# A nanobody against an FAD-binding FR-type domain

The binder covers a surface of strands and loops on an FAD-binding FR-type domain-containing protein from Pseudomonadota. The site combines a proline-rich N-terminal stretch, hydrophobic strand residues and a largely polar loop. Every structure and effect here is computed, with no binding measurements behind it.

Target: MAKPTPRVLEVIGTRYITPNMCRVTLGGAGMVDFPIDQESAYIKLMFPQDADSRPLMRTYTVSVQREDAIDVDFALHETEGPASAWARNAQVGNQILIGGPGPKKAH

Starting nanobody (VHH): QVQLVESGGGLVRTGGSLRLSCAASGSGVFIVITKWYRQAPGLQREWIATIWFGYADKYASSVEGRFTGSRENEETVYLYLNNLEPEDTAVYYCEVWIYSTERDYWGQGTQVTVSS

Numbering is sequential along each chain, not by an antibody scheme. Each variant is built on and compared with the reference, the best design so far, and its mutations carry forward only if it takes over that role.

## The margins and the CDR3 contact

Following p.Thr50Phe, the binder is predicted to bind as strongly as before. In CDR2, Thr50 only grazes target Ala51, whereas Phe rests against it, and binder Trp52 picks up target Phe47. The added packing brings no evident benefit.

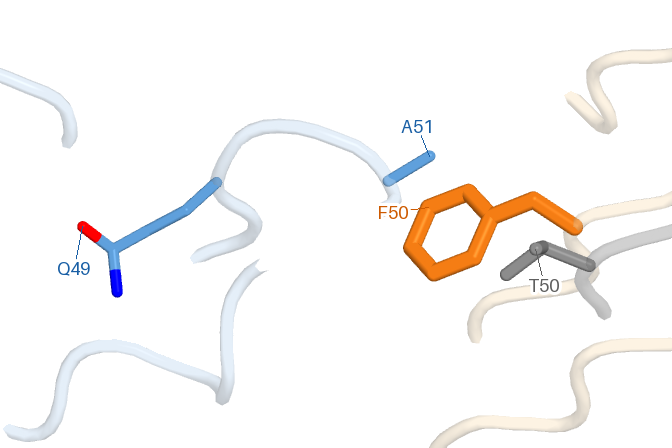
p.Thr50Phe beside target Gln49 and Ala51, with the old side chain gray, the new one orange and target residues blue. Here and below, any dashes link polar atoms that lie close in one sampled model; some don't hold up in repeat predictions, and the text doesn't count them.

For p.Gly28Asn, the prediction is about the same binding. CDR1 Gly28 has no stable contact, and Asn merely brushes target Ala2, Lys3 and Thr5, probably too lightly to matter.

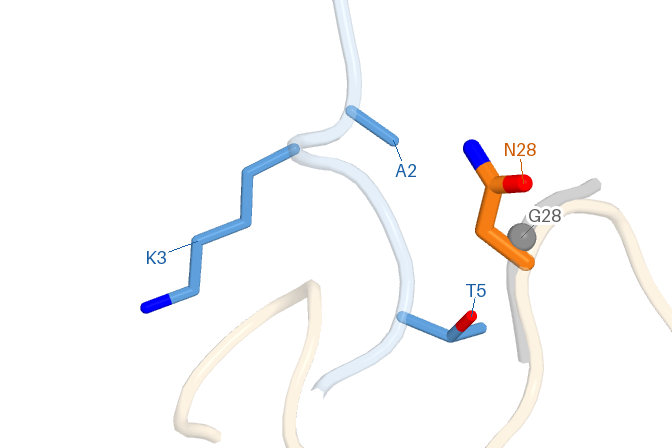
p.Gly28Asn with target Ala2, Lys3 and Thr5.

Consider p.Tyr99Arg, which worsens predicted binding. CDR3 Tyr99 lies against target Lys3, Pro6 and Met46, but with Arg the complex cannot be modelled with confidence. A flexible, charged chain is plausibly a poor substitute for a ring on this largely nonpolar patch.

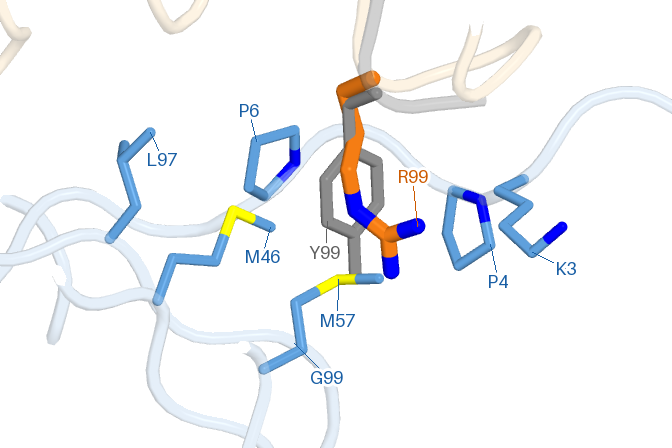
p.Tyr99Arg with target Lys3, Pro4, Pro6, Met46, Met57, Leu97 and Gly99.

For p.Lys58Gly, computed binding is level with the reference. CDR2 Lys58 only skims target Ala51, and Gly makes no lasting contact, so little seems to be lost. The starting design remains the reference.

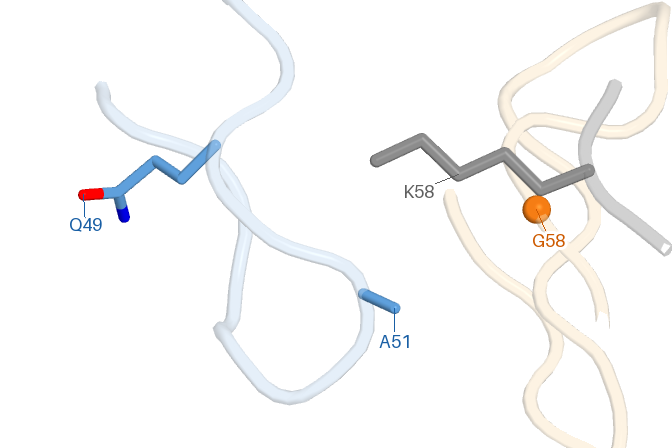
p.Lys58Gly near target Gln49 and Ala51.

## The polar loop and the Met46 patch

Following p.Ile33Gln, the binder is predicted to bind far more strongly. CDR1 Ile33 packs against target Pro55. Gln keeps that contact and adds a hydrogen bond to the backbone of target Ser53, something a hydrocarbon side chain cannot do.

The pose shifts: binder Lys35 now hydrogen-bonds to the backbone of target Asp52, while binder Phe30 and Val32 leave target Leu97. Better pairing with the loop's backbone probably explains the gain. This variant becomes the reference.

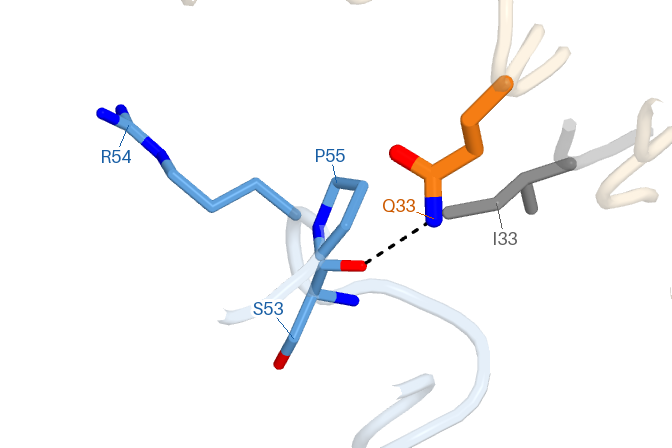
p.Ile33Gln with target Ser53, Arg54 and Pro55.

With p.Tyr99Phe, modelled binding is about the same. Removing the hydroxyl costs a hydrogen bond to the backbone of target Gly100, but the ring stays on Pro6, Met46 and Gly99 and adds Pro4 and Thr5. The ring appears to matter more than the hydroxyl.

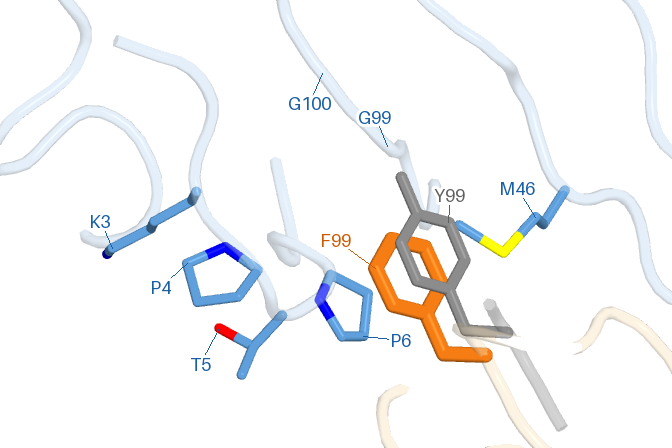
p.Tyr99Phe with target Lys3, Pro4, Thr5, Pro6, Met46, Gly99 and Gly100.

Consider p.Thr50His, which greatly worsens predicted binding. In this reference, Thr50 hydrogen-bonds to the backbone of target Ala51. His loses that bond and only brushes Gln49, the pose moves, and framework Trp47 leaves target Ala51 and Asp52. Phe was probably tolerated earlier because Thr50 had no such bond to lose.

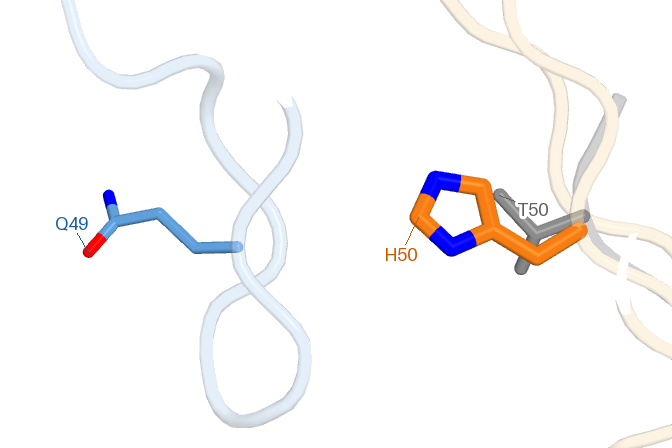
p.Thr50His near target Gln49, with the old binder laid onto the new pose.

For p.Val32Thr, the computed result is a large loss. CDR1 Val32 packs on target Met46. Thr keeps that contact and adds Leu97, but binder Trp97 loses Met46 and binder Phe53 loses target Pro6. Since the two side chains are similar in shape, the likely cost is a hydroxyl in hydrophobic surroundings.

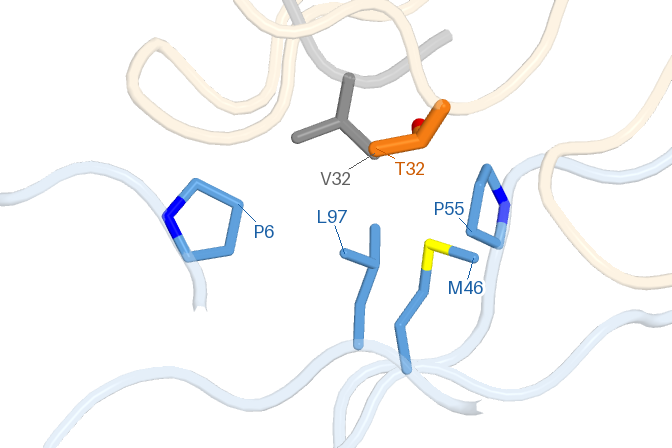
p.Val32Thr with target Pro6, Met46, Pro55 and Leu97.

Following p.Lys35Thr, predicted binding is weaker. The shorter Thr still touches target Asp52 but lacks the lysine's hydrogen bond to its backbone, and binder Gln33 loses target Pro55. Reach, and perhaps positive charge beside the aspartate, seems to favor Lys.

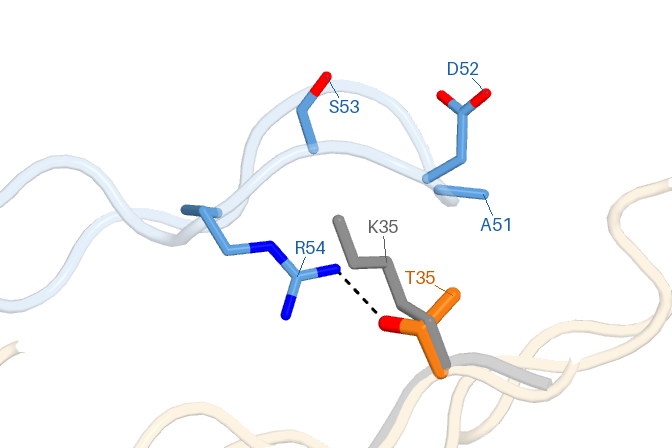
p.Lys35Thr with target Ala51, Asp52, Ser53 and Arg54.

## The strands and their flanking loops

With p.Tyr55Glu, the binder is expected to bind much worse. CDR2 Tyr55 hydrogen-bonds to the backbones of target Met46 and Leu97 and packs against Pro48, Ile96 and Leu97. Glu keeps only Pro48, and its new hydrogen bond to target Trp86 apparently cannot replace an anchor spanning both strands.

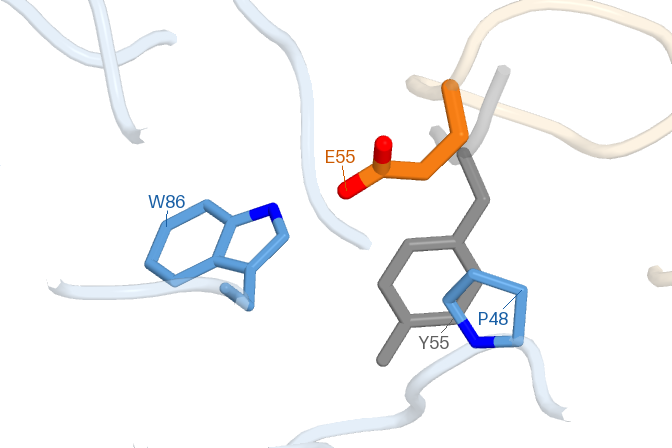
p.Tyr55Glu with target Pro48 and Trp86, the old binder laid onto the new pose.

Consider p.Phe30Asp/p.Tyr99Phe, which sharply worsens predicted binding. CDR1 Phe30 covers target Thr5 and Pro6, while Asp hydrogen-bonds to Thr5 and still touches Pro6. Phe99 again keeps the main ring contacts without the bond to target Gly100. Because p.Tyr99Phe alone is neutral, Asp30 is the likely cause, perhaps because a carboxylate covers proline poorly.

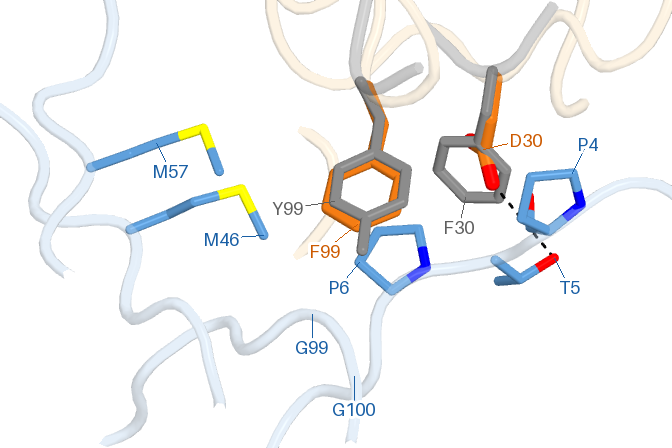
p.Phe30Asp/p.Tyr99Phe with target Pro4, Thr5, Pro6, Met46, Met57, Gly99 and Gly100.

For p.Lys35Tyr/p.Gly54Lys, computed binding falls far below the reference. Tyr35 trades the backbone hydrogen bond at target Asp52 for bonds at Ser53 and Arg54. In CDR2, Lys54 packs on target Val8 and Leu97, which Gly only grazed. Binder Tyr99 also loses its bond to target Gly100. Losing Lys35 may hurt, as it does with Thr, but neither mutation is tested alone.

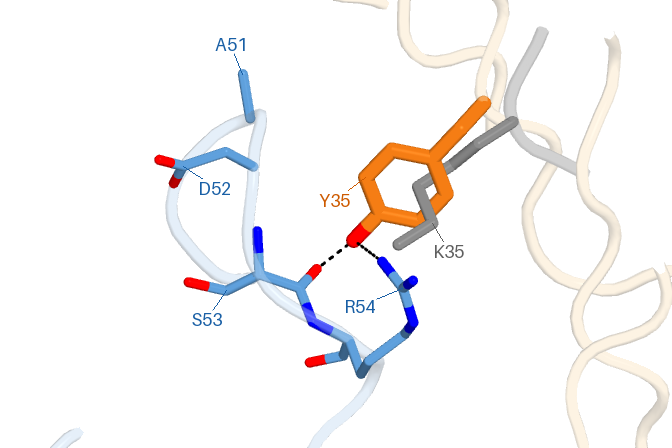
p.Lys35Tyr with target Ala51, Asp52, Ser53 and Arg54.

Following p.Trp97Phe, the binder is predicted to bind more strongly. CDR3 Trp97 touches target Met46, Arg54, Pro55 and Met57, and Phe retains all but Met46. The smaller ring may fit more comfortably, though the contacts do not explain the gain. This variant becomes the reference.

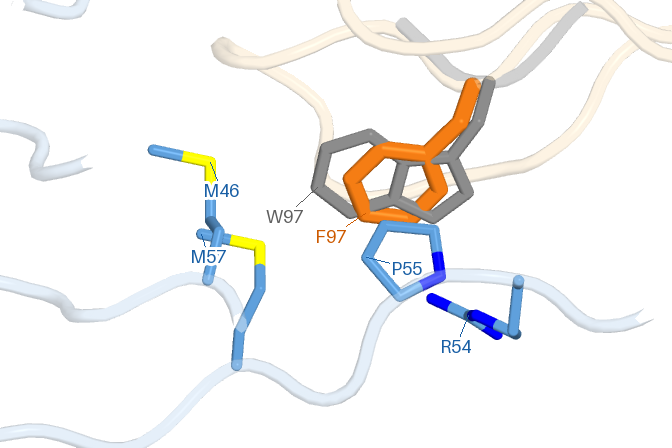
p.Trp97Phe with target Met46, Arg54, Pro55 and Met57.

With p.Tyr55Val, modelled binding is much worse. Val retains target Pro48 but loses the backbone bonds to Met46 and Leu97, along with the packing on Ile96 and Leu97. Together with the Glu result, this suggests the position needs tyrosine's long ring and terminal hydroxyl.

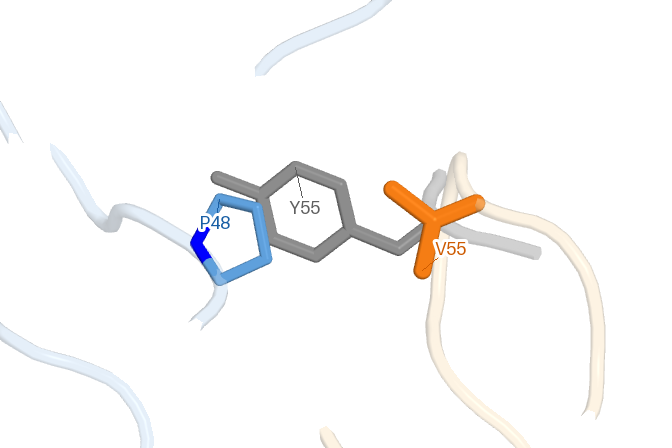
p.Tyr55Val beside target Pro48, with the old binder laid onto the new pose.

## The N-terminal stretch and its neighbors

Consider p.Gly54Arg/p.Tyr99Trp, which improves predicted binding. Binder Arg54 packs on target Val8 and Leu97, where Gly offered almost nothing. Trp99 gives up the hydrogen bond to target Gly100 but keeps Pro6, Met46, Met57 and Gly99, and extends onto Thr5, Leu97 and Ile98.

Broader nonpolar coverage is a plausible reason, although the credit cannot be divided. Lys54 makes the same contacts in a much poorer variant, so that packing is no guarantee. Both mutations enter the reference.

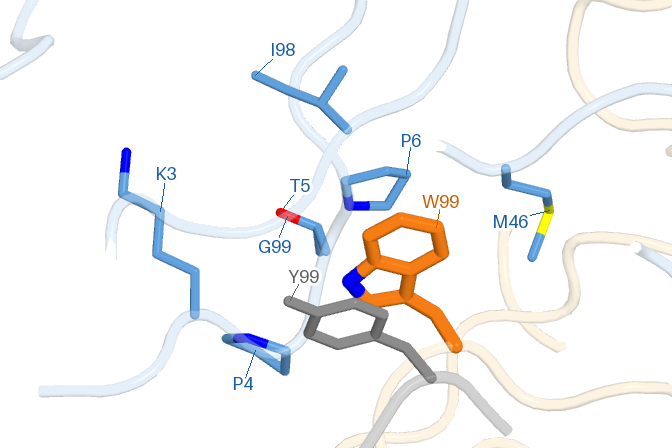
p.Tyr99Trp with target Lys3, Pro4, Thr5, Pro6, Met46, Ile98 and Gly99.

For p.Phe30Tyr, computed binding matches the reference. Both rings rest on target Thr5 and Pro6, and the hydroxyl finds no partner on the target. Phe30 stays.

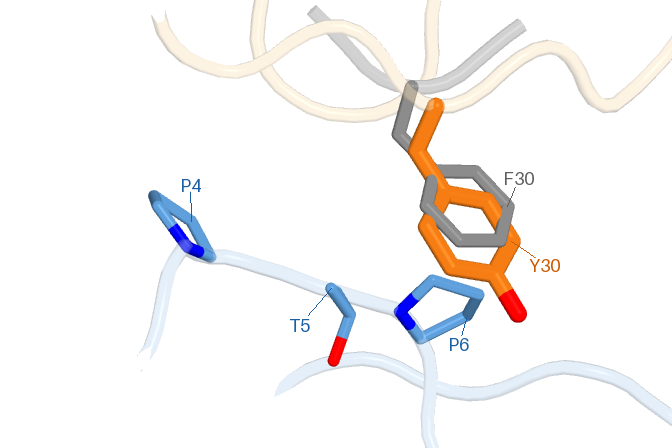
p.Phe30Tyr with target Pro4, Thr5 and Pro6.

## What this target wants

The best design carries p.Ile33Gln/p.Gly54Arg/p.Trp97Phe/p.Tyr99Trp. It has a confidently modelled interface and is predicted to bind far better than the start.

Final nanobody: QVQLVESGGGLVRTGGSLRLSCAASGSGVFIVQTKWYRQAPGLQREWIATIWFRYADKYASSVEGRFTGSRENEETVYLYLNNLEPEDTAVYYCEVFIWSTERDYWGQGTQVTVSS

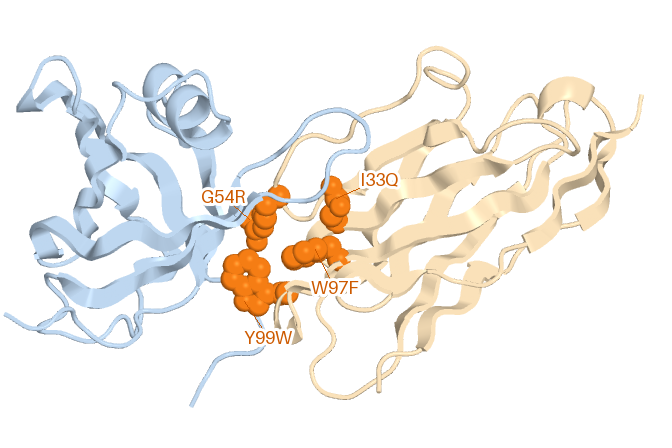
The final complex, with the target pale blue, the binder pale orange and side chains that differ from the start as orange spheres.

On the target's nonpolar surface, the predictions favor aromatic rings at binder positions 30 and 99 over target Pro6, hydrophobic Val32 against target Met46, and Phe over Trp at binder position 97. Binder Tyr55 serves as an anchor, combining packing with backbone hydrogen bonds. Trp99 and binder Arg54 are supported only as a pair.

Along the target loop from Ala51 to Ser53, the predictions favor polar side chains that reach the backbone: binder Gln33, Lys35 and Thr50. In CDR3, Glu102 and Asp104 form salt bridges with target Lys44 and Arg54, respectively, though their importance is untested.

The changes to avoid, by these predictions, are charged replacements for the rings at binder positions 30, 55 and 99, a shorter side chain at 55, a hydroxyl at 32, and substitutions that break the hydrogen bonds to the loop's backbone.